A tryptophan on a helix, flanked by a tyrosine and arginines, marked the site addressed on ModE, the bacterial molybdenum transport regulatory protein. The binder was a 116-residue nanobody. Every statement about binding rests on assessments of predicted complexes, so structures and outcomes alike were computed, not measured.

Target sequence: MKKRGRKALKDPHHFCVTGGGKHEGYELKGKIWIDGNEGTFLGYGRIALLEKIKQYGSISKAAKSINMSYRQAWRLISSMNRQAGKPFVETQIGGKNGGGTKLTEAGEKAIEQFWRIHKKFKKFLSKEIKNFEI

Starting nanobody: QVQLVESGGGLVQPGGRLRLSCAASGFTYSIEVMQWYRQSPGTERELVAAINGSGSLTDYGDSVKGRFTISRDNAKTTVYLEMNSLKPEDTATYYCSAIAGDDTYWGRGTQVTVSS

Structure prediction before any mutation:
Amino acid sequence: MKKRGRKALKDPHHFCVTGGGKHEGYELKGKIWIDGNEGTFLGYGRIALLEKIKQYGSISKAAKSINMSYRQAWRLISSMNRQAGKPFVETQIGGKNGGGTKLTEAGEKAIEQFWRIHKKFKKFLSKEIKNFEI
Amino acid sequence: QVQLVESGGGLVQPGGRLRLSCAASGFTYSIEVMQWYRQSPGTERELVAAINGSGSLTDYGDSVKGRFTISRDNAKTTVYLEMNSLKPEDTATYYCSAIAGDDTYWGRGTQVTVSS
Repeated sequence: MKKRGRKALKDPHHFCVTGGGKHEGYELKGKIWIDGNEGTFLGYGRIALLEKIKQYGSISKAAKSINMSYRQAWRLISSMNRQAGKPFVETQIGGKNGGGTKLTEAGEKAIEQFWRIHKKFKKFLSKEIKNFEI
Repeated sequence: QVQLVESGGGLVQPGGRLRLSCAASGFTYSIEVMQWYRQSPGTERELVAAINGSGSLTDYGDSVKGRFTISRDNAKTTVYLEMNSLKPEDTATYYCSAIAGDDTYWGRGTQVTVSS
């Protein structure tokens, strides 16, 4: 994922409005997120953070790369872990990279499921605007 | 009254070791993250290490990764920083910090000086 401002991260990714493409001058747009029991569970910003943690192996580097404060990154990780009832991020001891921060299987699945839903949402937007008649 | 009290700083030769401690007291919310930051005169405060409440998740600054280890005593609200293979550039005031509730708290700091 490329350098996107956000709040800095949020402006290009947190507010990522998905369009289905134009049809006769109109375009159906939307965005999705998943709520859990204490508010937002997954959204574009949280997924971006998880992807950067996977890429860099470091919460600090991940937060920096998306112009997110370190405090906010920890708060989002804590929120996701609590709402899932299991860790999305954990410390890897040893291994090829000499230890570091990595996603758990649950964290990897969260990313995969969110993008699966996003793809279907985008197809829905594309299909429905073609049926728009006035 | 919320307190974070650092100890264990001092003067050490290059290649040496130190162990810093940070004792936390007076918190009304559970502490989600405890952290070590450091700052040398004329520089910005930089992250050294962080650990979550259970100890299952840690994070390190690049300049100390592999040499420093953060840990915590789950019977006490105390966090430790084991510093090995110390270098002159590790000379700084080391600050303990805690994230609890919506706030970030800071200790007064302890001086670490690495010099021949």

Residues were numbered sequentially along each chain, without an antibody numbering scheme. All substitutions were in the nanobody, and each step was compared with the parent, the best design up to that point.

Step 1 compared Asp59Asn, in CDR2, with the starting design, and the computed outcome was strongly negative for binding. The aspartate had hydrogen-bonded to the backbone of ModE Ile59 and Ser60 and to ModE Tyr70, while resting against Ile59 and Tyr70. With asparagine, the nanobody could not be placed reliably. An amide is similar in size but uncharged, and replaces an acceptor oxygen with a donor, so the site probably favored a full carboxylate.

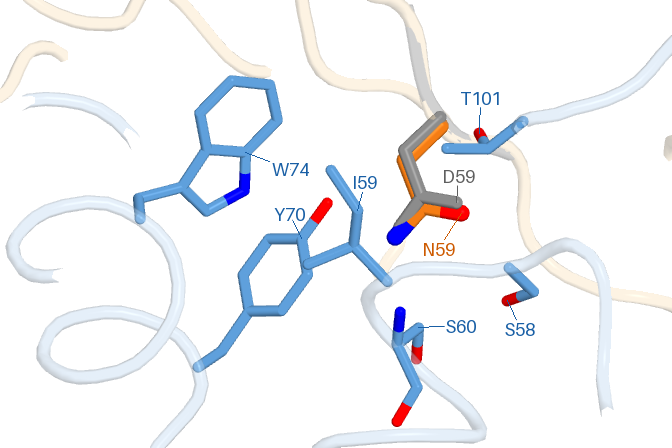
Asp59Asn, laid onto the parent's pose, near ModE Ile59, Ser60 and Tyr70, with the old side chain gray, the new one orange and target residues blue. Throughout, dashed lines are the polar contacts of just the one model drawn; the discussion ignores those that don't recur across predictions.

With Glu32Leu in CDR1 at step 2, the target was predicted to be engaged better than by the parent. The glutamate had formed a salt bridge with ModE Arg82, whereas leucine lay against ModE Trp74 and Arg75. Covering an indole ring and the aliphatic stem of an arginine was apparently worth more than that ion pair. Leu32 was carried forward.

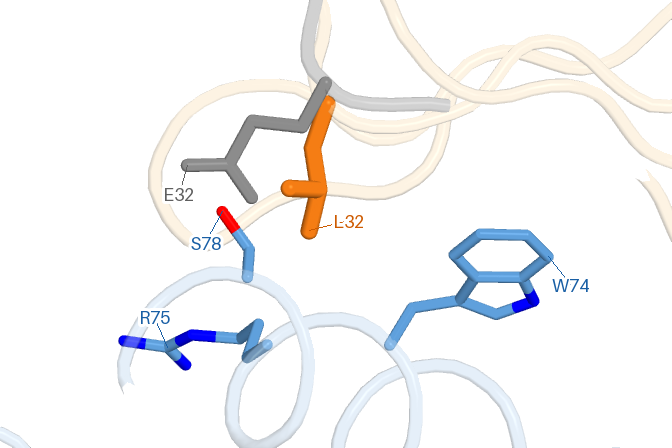
Glu32Leu beside ModE Trp74, Arg75 and Ser78, with the old binder laid onto the new pose.

In step 3, the predicted affinity of the CDR2 variant Thr58Lys was maintained. Threonine had bonded through its backbone to ModE Thr91 and Thr101, and through its hydroxyl to Thr91. Lysine kept only the backbone bond to Thr91, which suggested that the hydroxyl was dispensable and that the main chain did the useful work. The parent was retained.

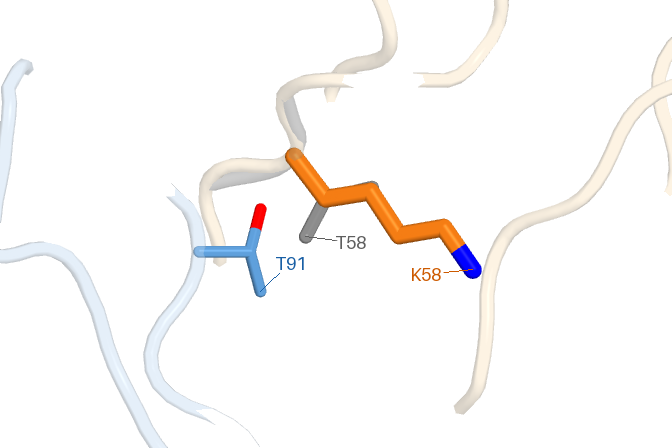
Thr58Lys next to ModE Thr91.

Step 4 repeated Asp59Asn on the Leu32 parent, and the model indicated severely impaired binding. The aspartate's bonds to ModE Ile59, Ser60 and Tyr70 again gave way to a complex with no dependable arrangement. The leucine in CDR1 evidently could not compensate, and Asp59 stayed.

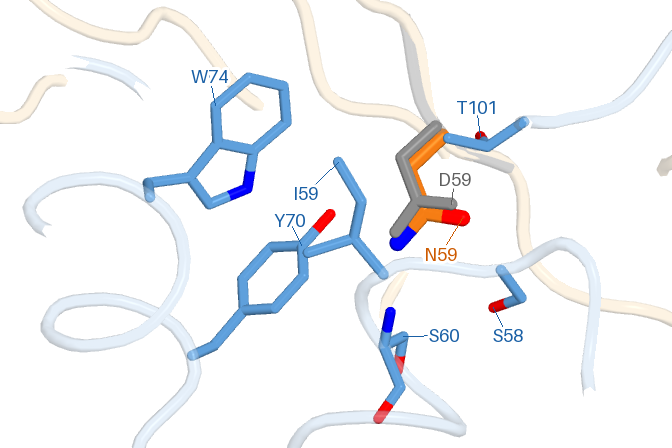
Asp59Asn, laid onto the parent's pose, among ModE Ile59, Ser60, Tyr70 and Trp74.

Step 5 changed CDR3 by Thr104Asp, with no net effect on predicted binding. Threonine had only grazed ModE Arg71, and aspartate formed a salt bridge with it. Exposed ion pairs often gain little more than they cost in lost hydration, which may have been the case here. The substitution was not kept.

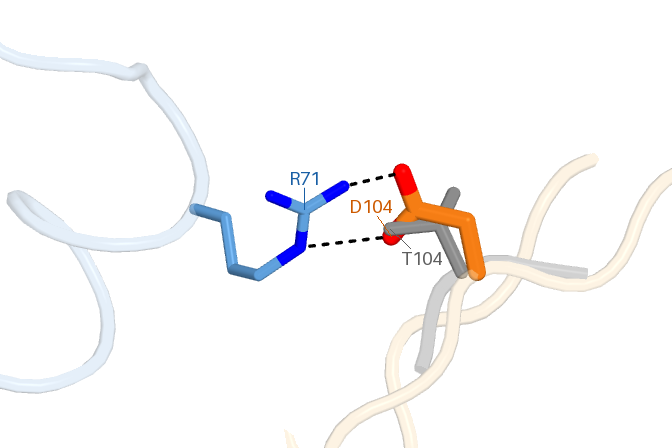
Thr104Asp beside ModE Arg71.

Step 6 combined Thr58Lys with Ile99Phe in CDR3, and the computed result was positive for binding. Lys58 again kept just the backbone bond to ModE Thr91. Ile99 had leaned on ModE Arg71 alone, while the larger phenylalanine reached Tyr70 as well. Since Thr58Lys by itself had been neutral on the same parent, the gain probably came from the added nonpolar contact at position 99. Both substitutions joined Leu32 in the new parent.

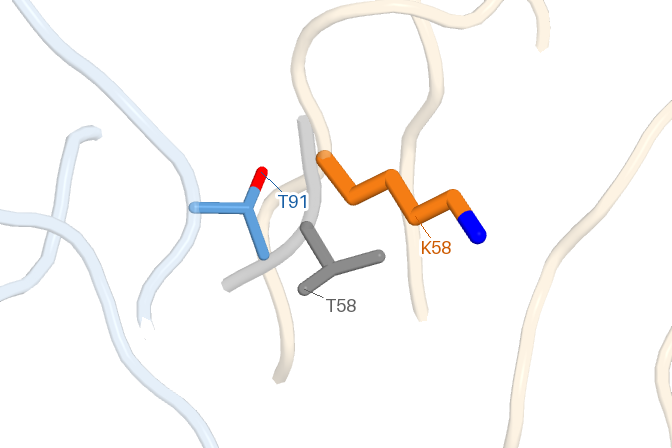
Thr58Lys, one of the two substitutions, with ModE Thr91.

With Val33Thr in CDR1 at step 7, the modelled target was engaged far worse than by the parent. Valine had sat against ModE Trp74, but threonine found no persistent partner. The nanobody shifted on the target, and its Thr104 lost a hydrogen bond to ModE Arg71. The two side chains have nearly the same shape, so the likely cause was a hydroxyl placed where the indole favored a nonpolar neighbor. Val33 was retained.

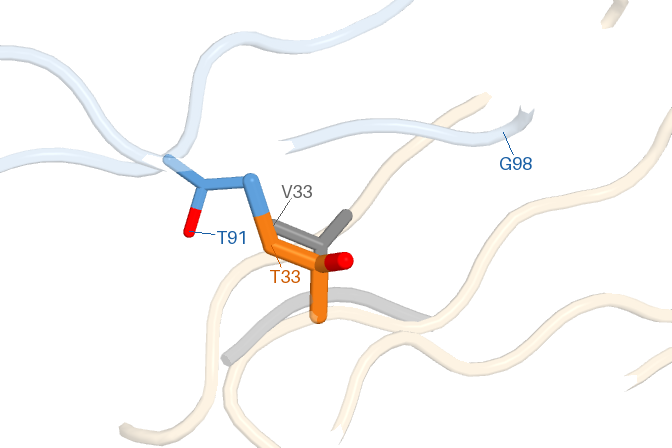
Val33Thr with ModE Thr91 and Gly98, the old binder laid onto the new pose.

In step 8, the variant carrying Lys58Thr and Phe99Met maintained its predicted affinity. Threonine restored the hydroxyl bond to ModE Thr91 and the backbone bond to Thr101. Methionine, like phenylalanine, touched both ModE Tyr70 and Arg71. A nonpolar side chain with enough reach therefore seemed adequate at position 99, whether aromatic or not. The parent was unchanged.

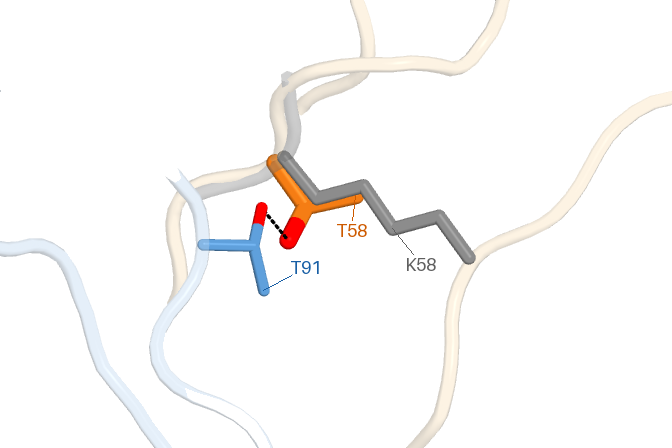
The Lys58Thr reversion next to ModE Thr91.

For Leu32Glu together with Phe99Trp, in step 9, the model reported greatly impaired binding. Leucine had covered ModE Trp74 and Arg75, and phenylalanine had covered Tyr70 and Arg71, but the variant gave no trustworthy complex. Glu32 had been compatible with a defined pose in the starting design, so crowding by the larger tryptophan was plausible, although the two effects were not separated. Neither substitution was kept.

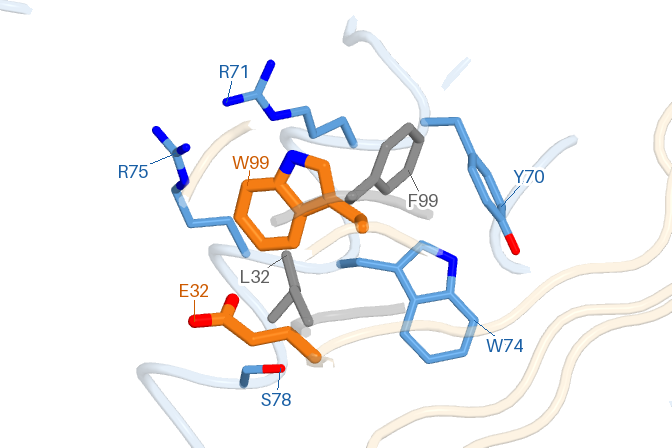
Leu32Glu and Phe99Trp near ModE Tyr70, Arg71, Trp74 and Arg75.

Step 10 altered the end of CDR3 by Tyr105Glu, and a large impairment of predicted binding followed. Tyrosine had rested against ModE Lys2, whereas glutamate made no lasting contact, despite its complementary charge. The loss of this peripheral contact did not readily explain so large a decline. Tyr105 stayed.

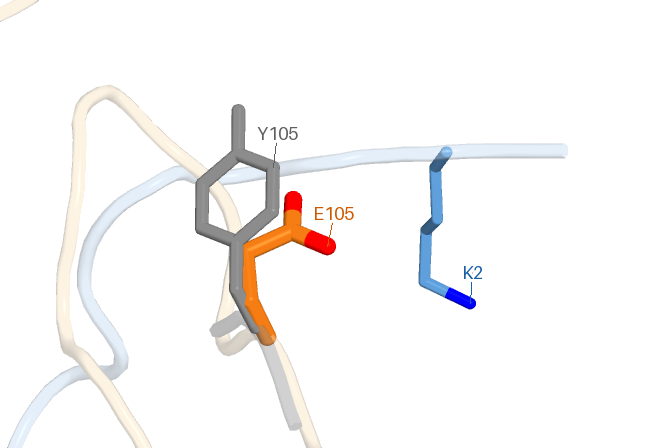
Tyr105Glu near ModE Lys2.

Step 11 paired Leu32Glu with Val33Leu, and the computed outcome was flat for binding. Glu32 exchanged the leucine's contacts with ModE Trp74 and Arg75 for salt bridges to Arg71 and Arg75. Leu33 kept the valine's contact with Trp74 and extended to ModE Tyr70. Elsewhere, nanobody Phe99 lost Tyr70 and Thr104 lost its bond to Arg71. Gains and losses may have cancelled, with position 33 still supplying nonpolar cover for the indole. The parent was retained.

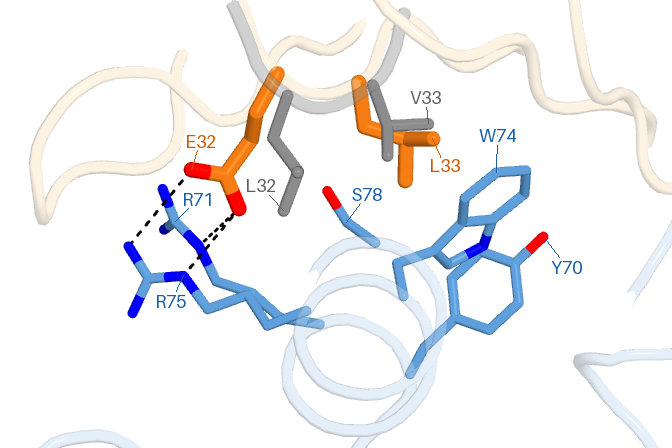
Leu32Glu and Val33Leu facing ModE Tyr70, Arg71, Trp74 and Arg75.

With Asp102Leu in CDR3 at step 12, the target was expected to be engaged worse than by the parent. Aspartate had made only glancing contact with ModE Gly5 and Arg71, and leucine merely brushed Arg71. These contacts explained little, though removing a negative charge near a basic surface, without burying the leucine in return, could have been unfavorable. Asp102 was kept.

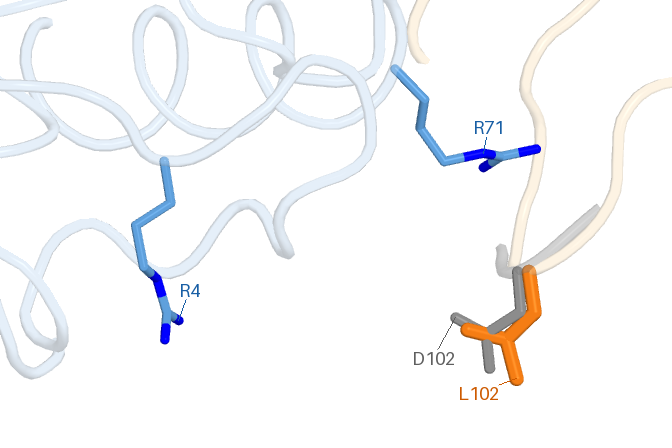
Asp102Leu near ModE Arg4 and Arg71.

In step 13, the predicted affinity of the variant with Asn52Gln in CDR2 and Ala100Trp in CDR3 decreased sharply. Glutamine lay against ModE Trp74, as asparagine had. Alanine had been at the fringe of ModE Arg71, but tryptophan found no stable contact, and the nanobody moved on the target. Both substitutions added bulk that may have disturbed the fit, and neither could be blamed alone. Both were discarded.

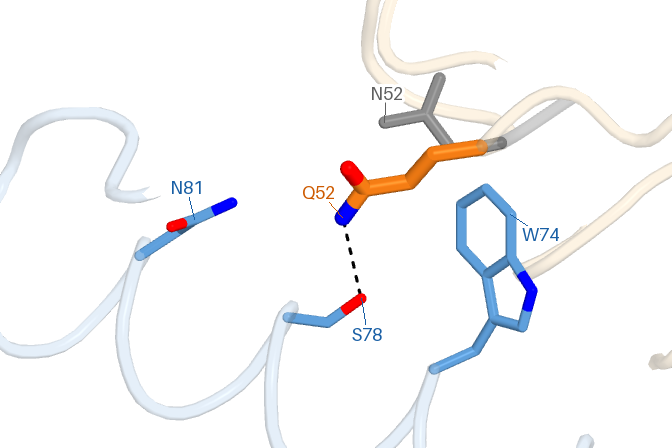
Asn52Gln, one of the two substitutions, with ModE Trp74, Ser78 and Asn81.

Model output for Leu57Val, in CDR2 at step 14, showed heavily impaired binding. Leucine had nestled among ModE Ile59, Trp74, Val89 and Glu90, where the helices meet a strand. With valine, no credible pose emerged. Valine is also nonpolar, but shorter and branched closer to the backbone, so it probably could not fill this recess. Leu57 remained.

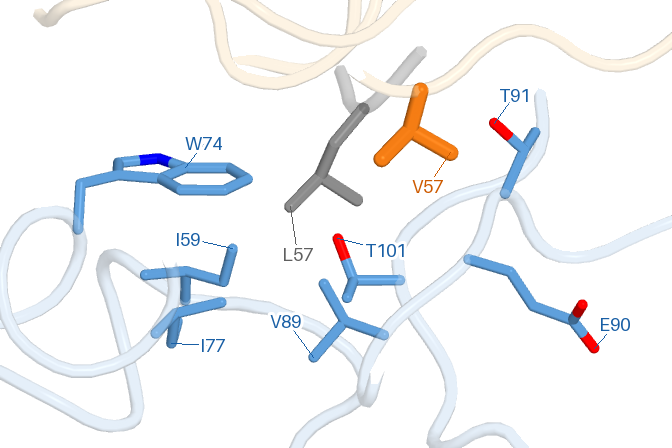
Leu57Val amid ModE Ile59, Trp74, Ile77, Val89 and Glu90.

Step 15 introduced Tyr105Arg, which had no net effect on predicted binding. Arginine gave up the tyrosine's contact with ModE Lys2 and formed no steady replacement. Nanobody Asp102 gained a backbone hydrogen bond to ModE Arg71, while Leu32 slipped off Trp74. The Lys2 contact thus appeared dispensable, and its loss could not by itself account for the result with glutamate. Simple attraction to this basic target would have favored glutamate over arginine, so the difference remained unexplained. The parent was unchanged.

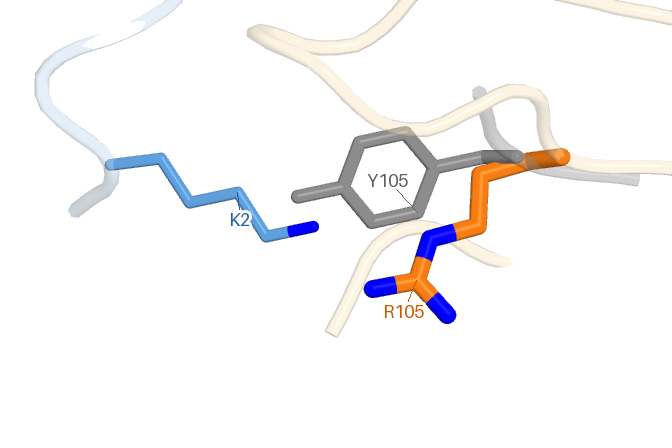
Tyr105Arg near ModE Lys2.

Step 16 combined Asp59Arg with Tyr105Phe, and the computed result was strongly negative for binding. Asp59 had bonded to ModE Ile59, Ser60 and Tyr70, and Tyr105 had touched Lys2, but the variant could not be positioned with confidence. Arginine is a long, positively charged donor, poorly suited to replace a compact acceptor. Given the results with asparagine, position 59 was the likelier cause, although Tyr105Phe was not examined alone. Neither was carried forward.

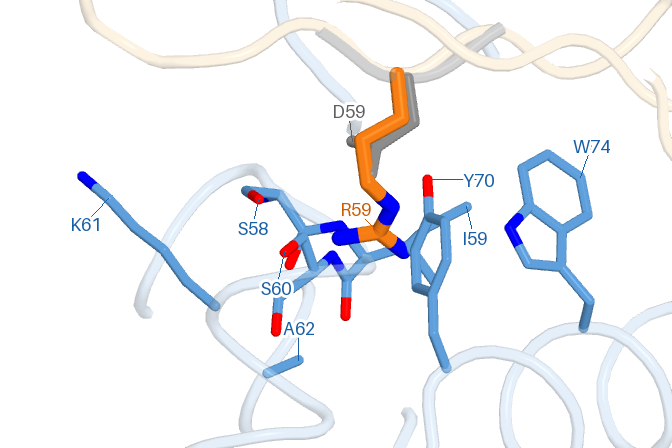
Asp59Arg, laid onto the parent's pose, near ModE Ile59, Ser60, Lys61 and Tyr70.

With Ala100Met at step 17, the target was predicted to be engaged far worse than by the parent. Alanine had scarcely reached ModE Arg71, and methionine held no consistent contact, so the contacts offered no clear explanation. Both variants with a large residue here had fared poorly, hinting that a small side chain helped preserve the shape of CDR3. Ala100 was retained.

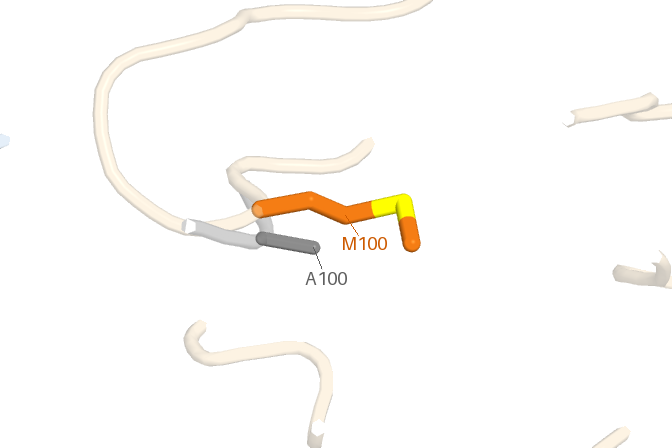
Ala100Met, with no target residue close enough to be drawn.

The best design overall was that of step 6, carrying Glu32Leu, Thr58Lys and Ile99Phe. Its predicted binding was far better than that of the starting nanobody, and its interface was modelled with moderate confidence.

Final nanobody: QVQLVESGGGLVQPGGRLRLSCAASGFTYSILVMQWYRQSPGTERELVAAINGSGSLKDYGDSVKGRFTISRDNAKTTVYLEMNSLKPEDTATYYCSAFAGDDTYWGRGTQVTVSS

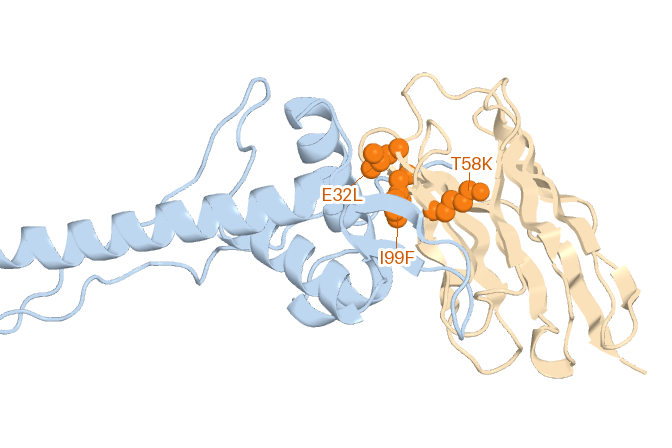
The final complex, with ModE pale blue, the nanobody pale orange and the side chains that differ from the start as orange spheres.

Overall, the predictions favored a binder that covered ModE Tyr70, Trp74 and the neighboring arginines with well-fitted nonpolar side chains. On the nanobody, this meant leucine at 32, a nonpolar residue at 33, and phenylalanine or methionine at 99, supported by Gln35, Leu47, Ala50 and Asn52. CDR2 appeared to anchor the complex, with Leu57 filling the recess beside ModE Trp74 and Asp59 bonding to ModE Ile59, Ser60 and Tyr70. Position 58 bonded through its backbone and accepted threonine or lysine. Nanobody Asp62 paired with ModE Lys61, and CDR3 hydrogen-bonded to ModE Arg71, although an extra salt bridge there brought no predicted gain.

The predictions disfavored replacing the carboxylate at 59, shortening Leu57, or putting a hydroxyl at 33. They also argued against bulk at 100, leucine at 102, glutamate at 105 and, less certainly, tryptophan at 99.